# Fitting a minibinder to a DUF3889 protein

The starting design is a helical minibinder of 94 residues that lies against a DUF3889 domain-containing protein from Bacillaceae. Every structure and binding effect described here comes from computation rather than measurement.

Target: MKLLRTVPFLLLIGIFYWTIGVQAQIPPYAKWGQVAMKETKERYPNADIIDYHHIGRDTGTSTSTEKFKLWLKEDTREFGLLITITFDKQTEEIIDITSGETTRQQYNRV

Starting design: MEGLSPRELGKLFMEEVAEAIGEDAPIEELFDYAMERYAFYQFKMEEAGYSEEEVKEALFIYQKLYARELLRRMAYRGFSPEEAERFLRELLGE

The binder's helix 2 runs along a target strand and a neighboring helix. Its Phe40 lies over the strand from Ile49 to Tyr52, and its Phe43 sits among the target's Met37, Lys38, Lys41 and Ile49. On either side, the binder's Arg37 and Glu47 form salt bridges with target Asp51 and Lys41. Binder helices 3 and 4 meet the hydrophobic stretch near the target's N-terminus.

Each mutant is made from the best design so far, called the incumbent, and compared with it. Replacements always refer to the binder.

## 1. What do I61L and Y66K do together?

Both positions are in helix 3. Ile61 has no steady target contact, while Tyr66 grazes the target's Phe16 and Gln25.

Result: The pair is expected to help, and this mutant becomes the incumbent. Lys66 lies against target Gln25 and hydrogen-bonds to it, while Leu61 finds no lasting partner. The binder shifts, and its helix 3 loses its packing against target Phe16. A flexible hydrogen-bond donor may suit the glutamine better than a bulky ring does, but neither replacement is tested alone.

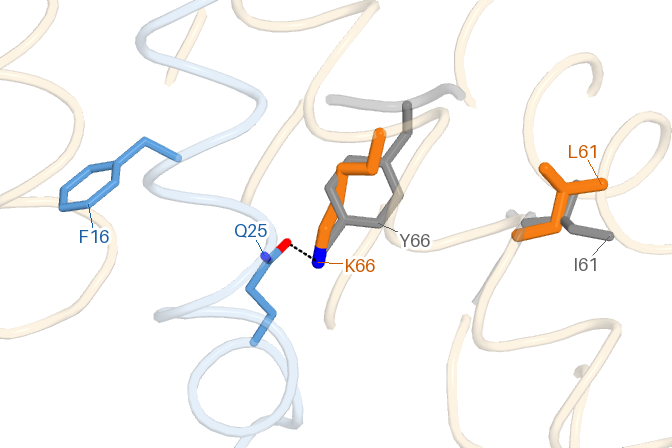
Y66K and I61L with target Phe16 and Gln25, showing old side chains in gray, new ones in orange and target residues in blue. Dashes in these pictures mark polar contacts in a single prediction; some don't hold up in repeat predictions, and the text doesn't count them.

## 2. How does A39H fare?

Ala39, in helix 2, nestles against the target's Ala30 and Tyr52, and its backbone hydrogen-bonds to target Gln34.

Result: The modelled interaction gets much weaker, so alanine stays. His39 keeps the Ala30 contact and the backbone bond but loses Tyr52, and binder Tyr38 comes off target Ile26. The ring is probably too large for a spot where the helix approaches the target so closely.

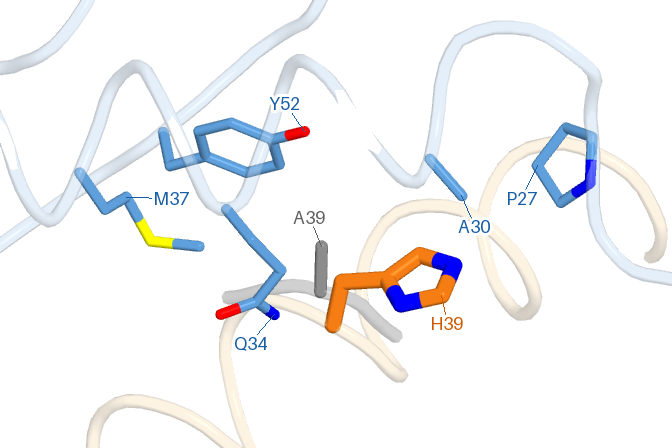
A39H among the target's Pro27, Ala30, Gln34, Met37 and Tyr52.

## 3. What happens with E36M?

Glu36, in helix 2, rests against target His53 and hydrogen-bonds both to it and to the backbone of target His54.

Result: This replacement is computed to be favorable and is carried forward. Met36 gives up the hydrogen bonds and spreads across the target's Tyr29, Tyr52, His53 and His54. Methionine's pliable, sulfur-containing chain suits aromatic rings, and it likely costs less to bury here than a charged carboxylate.

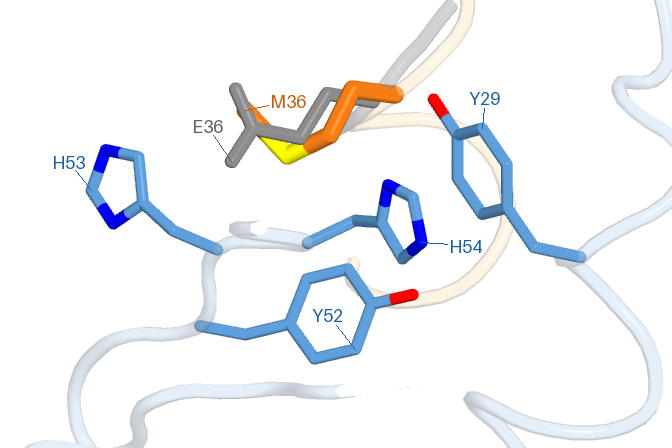
E36M with the target's Tyr29, Tyr52, His53 and His54.

## 4. Does E85V change anything?

In the incumbent, Glu85 of helix 4 makes no consistent contact with the target.

Result: The modelled interaction is about the same, and the incumbent stands. Val85 reaches target Leu12, but this small hydrophobic contact apparently adds little.

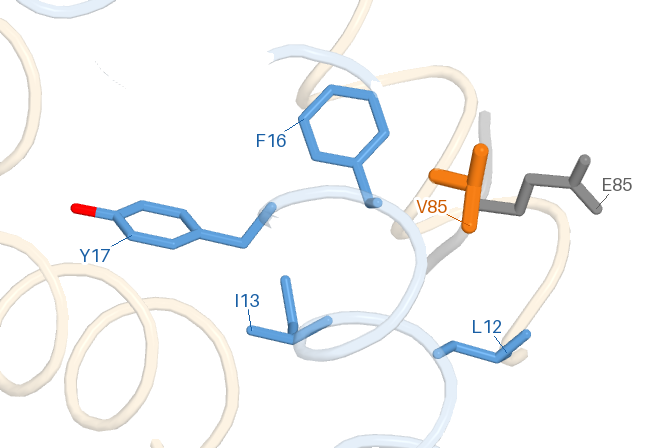
E85V near the target's Leu12, Ile13, Phe16 and Tyr17.

## 5. What is the effect of F40M?

The ring of Phe40, in helix 2, now covers Ile50, Asp51 and Tyr52 on the target strand.

Result: F40M is expected to hurt badly and is dropped. Met40 leaves Ile50 while reaching the target's Met37 and Ile49, and binder Arg37 loses its hydrogen bond to the backbone of target Tyr52. A flat, rigid ring may seat the helix on the strand in a way that a flexible chain cannot.

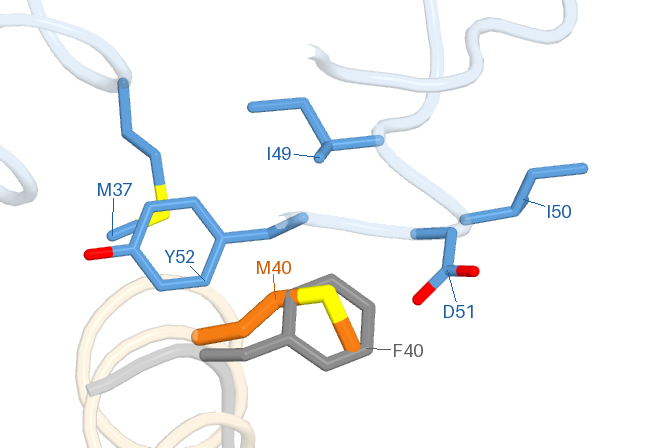
F40M with target Met37 and the target strand from Ile49 to Tyr52.

## 6. What comes of L88I?

Leu88, in helix 4, only brushes the target's Ile13 and Tyr17.

Result: The swap is computed to be roughly neutral, so leucine remains. Ile88 settles against target Phe16. The two side chains are alike in size and hydrophobicity, which may make them interchangeable here.

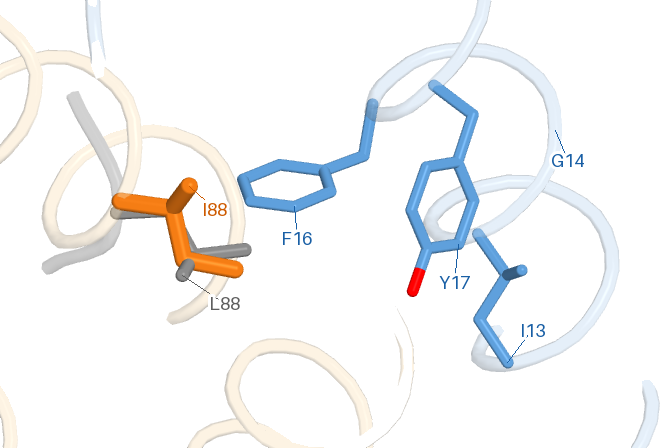
L88I near the target's Ile13, Gly14, Phe16 and Tyr17.

## 7. How does the interface respond to E47K?

Glu47, in helix 2, forms a salt bridge with target Lys41 but also lies near the like-charged target Asp48. Lysine reverses its charge.

Result: The reversal is computed to be strongly unfavorable and is not kept. The mutant cannot be placed reliably on the target, so its contacts are unknown. Turning attraction to Lys41 into repulsion plausibly outweighs any benefit near Asp48.

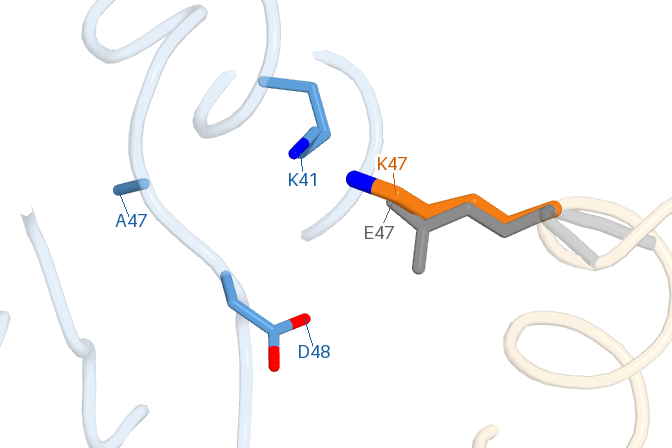
E47K laid onto the incumbent's pose, with the target's Lys41, Ala47 and Asp48.

## 8. What about F40Y?

This replacement adds a hydroxyl to Phe40, the helix 2 ring lying over target Ile50, Asp51 and Tyr52.

Result: It is expected to make little difference, and phenylalanine stays. Tyr40 still covers Asp51 and Tyr52 and hydrogen-bonds to the backbone of Ile50, while binder Met36 loses touch with target His54. Set beside F40M, this suggests that the aromatic ring is what matters. The new bond may only repay the cost of taking the hydroxyl out of water.

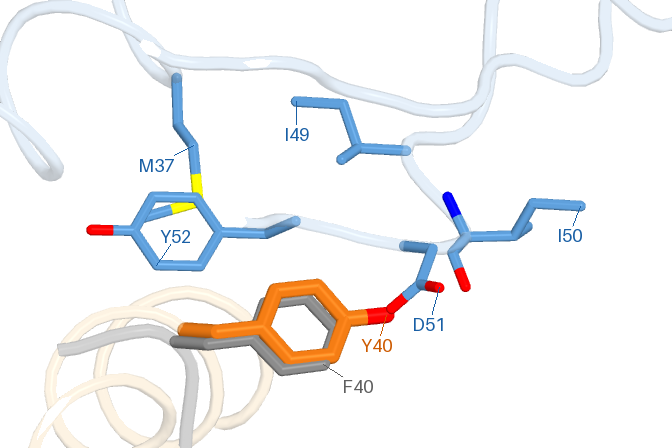
F40Y with the target's Met37, Ile49, Ile50, Asp51 and Tyr52.

## 9. Where does M35N lead?

Met35, in helix 2, leans on Gln25 and Pro27 in a target loop. Asparagine is shorter and polar.

Result: The modelled interaction gets stronger, making this mutant the incumbent. Asn35 keeps only the Pro27 contact, and the binder repositions. Its Phe31 now meets target Val22 and Gln25, and its Phe43 meets target Lys41, although its Lys66 gives up a hydrogen bond to Gln25. The benefit may be indirect, with the smaller residue leaving room for its neighbors to settle.

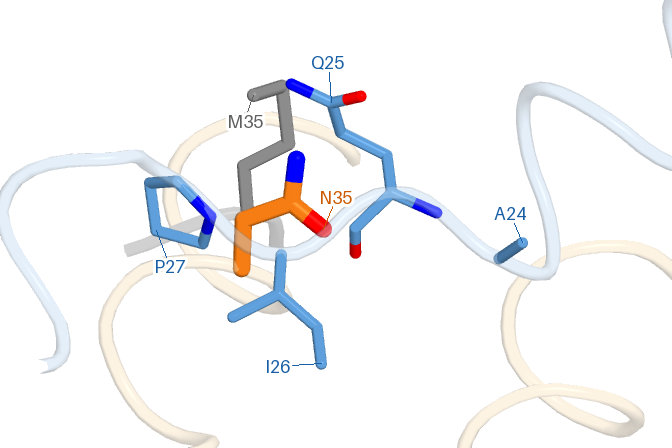
M35N beside the target's Ala24, Gln25, Ile26 and Pro27.

## 10. What do E47D and Q63R do as a pair?

Glu47, in helix 2, pairs with target Lys41. Gln63, in helix 3, lies against target Gln23 and hydrogen-bonds to the target backbone at Gln23 and Gln25.

Result: Together they are expected to hurt, and neither is kept. Asp47 preserves the salt bridge, but Arg63 merely skims the target from Val22 to Gln25. The pose moves, and binder Lys66 loses its bond to the backbone of target Val22. The lost backbone bonds are a plausible cause, though the shorter acid may contribute too.

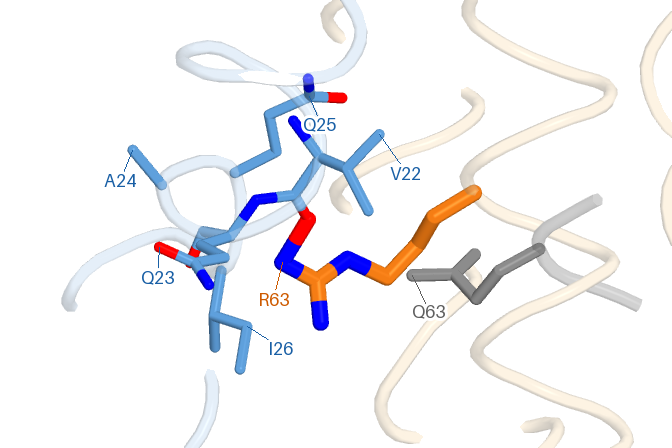
Q63R beside the target stretch from Val22 to Ile26.

## 11. Does E94L matter?

Glu94 sits in a loop at the binder's C-terminus and has no regular partner on the target.

Result: The modelled interaction hardly changes, so the incumbent is retained. Leu94 touches target Trp18, but a chain end may be too mobile to gain much from that.

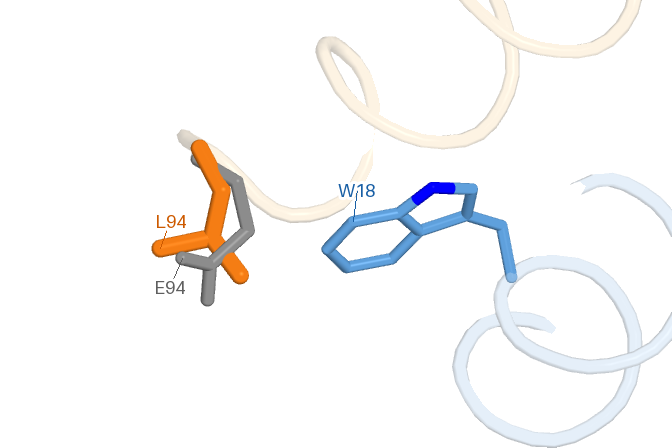
E94L with the target's Trp18.

## 12. How does F43V turn out?

Phe43, in helix 2, fits among the target's Met37, Lys41 and Ile49, between helix and strand.

Result: Valine is computed to be highly unfavorable and is discarded. No dependable pose emerges for the mutant. Although hydrophobic, valine is probably too short to fill the space that the ring occupies.

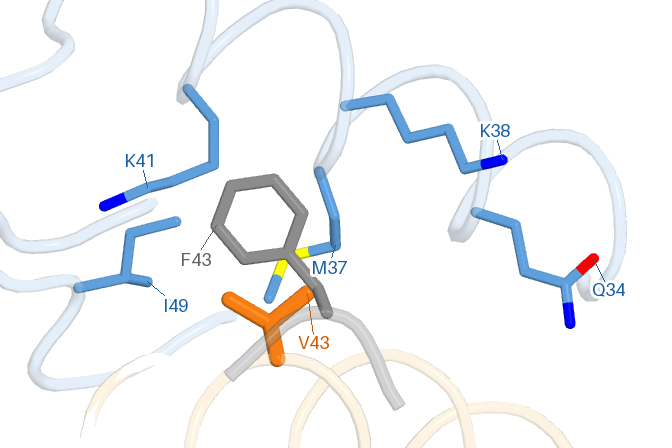
F43V with the target's Gln34, Met37, Lys38, Lys41 and Ile49.

## 13. What does R73V do?

Arg73 belongs to helix 3 and has no steady contact with the target.

Result: The modelled interaction becomes far weaker, and arginine stays. Val73 has no steady contact either, yet binder Phe31 loses target Val22 and Gln25, and binder Lys64 loses target Gln23. Contacts at position 73 do not explain this. One possibility is that valine, a poor helix former, disturbs the binder's own structure.

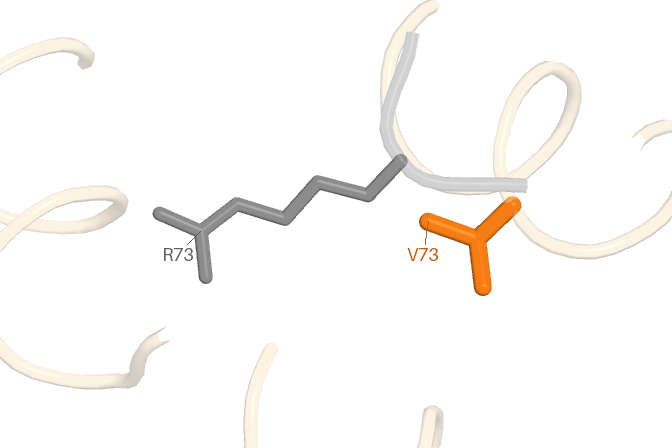
R73V, with no target residue close enough to be drawn.

## 14. What follows from E85R?

In the current pose, Glu85 of helix 4 lies along the target's Leu11, Gly14, Ile15 and Trp18.

Result: Arginine is expected neither to help nor to hurt appreciably, and it is not adopted. Arg85 keeps only Gly14 and Ile15, and binder Glu82 loses target Leu11. Since valine is also neutral in the earlier pose, charge seems to matter little here.

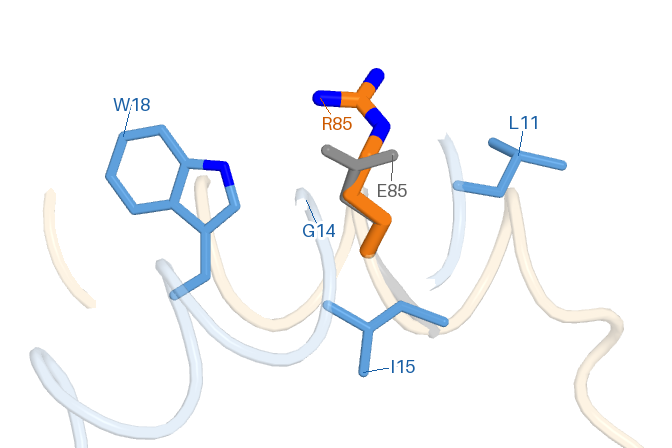
E85R with the target's Leu11, Gly14, Ile15 and Trp18.

## 15. How do F43M and E94F combine?

Phe43, in helix 2, contacts target Met37, Lys41 and Ile49, while the binder's terminal Glu94 has no lasting contact.

Result: The combination is expected to hurt severely and is set aside. The mutant has no trustworthy placement on the target. Given F43V and E94L, losing the ring at position 43 is the likelier cause, but this mutant cannot separate the two replacements.

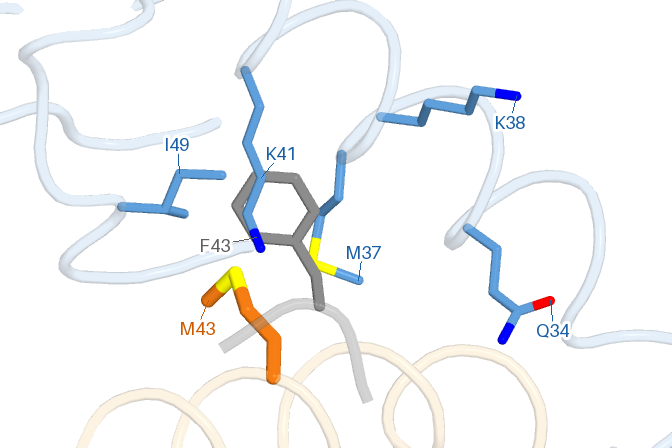
F43M with the target's Gln34, Met37, Lys38, Lys41 and Ile49.

## 16. What is the effect of P81V?

Pro81, in helix 4, rests against target Leu11.

Result: The change is computed to be about neutral, and proline stays. Val81 holds the same contact, while binder Leu70 gains target Val22 and binder Glu85 loses target Leu11. Either small nonpolar side chain seems adequate.

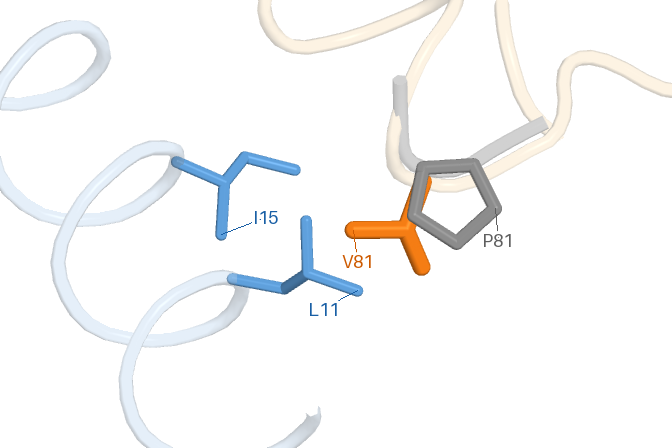
P81V near the target's Leu11 and Ile15.

## What this target wants from a binder

The best design overall is mutant 9, which carries M35N, E36M, I61L and Y66K. Its modelled interaction is much stronger than that of the starting design, and its interface is predicted with confidence.

Final design: MEGLSPRELGKLFMEEVAEAIGEDAPIEELFDYANMRYAFYQFKMEEAGYSEEEVKEALFLYQKLKARELLRRMAYRGFSPEEAERFLRELLGE

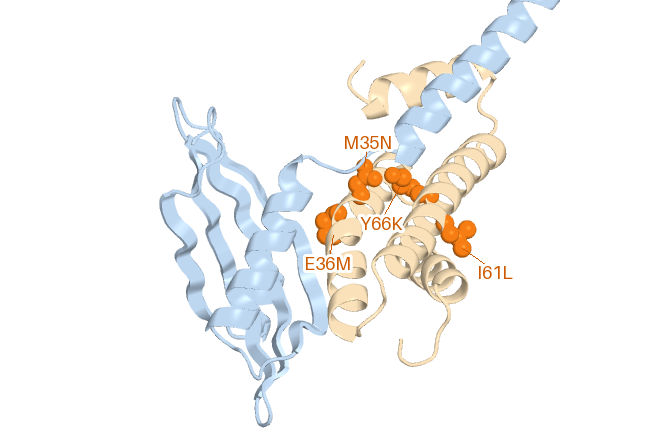
The whole final complex, with the target in pale blue, the binder in pale orange and side chains that differ from the start as orange spheres.

The predictions favor an interface built on binder helix 2, with aromatic rings at positions 40 and 43. Phenylalanine or tyrosine at 40 covers the target strand, and phenylalanine at 43 fits among target Met37, Lys41 and Ile49. Around these rings, they favor a small alanine at 39, methionine at 36 against the target's tyrosines and histidines, asparagine over methionine at 35, and an acid at 47 facing target Lys41.

In helix 3, the favored design uses Gln63 and Lys66 to hydrogen-bond to the target backbone around Gln23, although neither position is tested alone. Helix 4 covers the target's hydrophobic helix, but the replacements tried at binder positions 81, 85 and 88, like leucine at the terminal 94, bring no predicted gain.

The predictions argue against removing either ring, crowding position 39 or putting a positive charge at 47. They also disfavor valine in place of binder Arg73, even though that residue makes no steady contact with the target.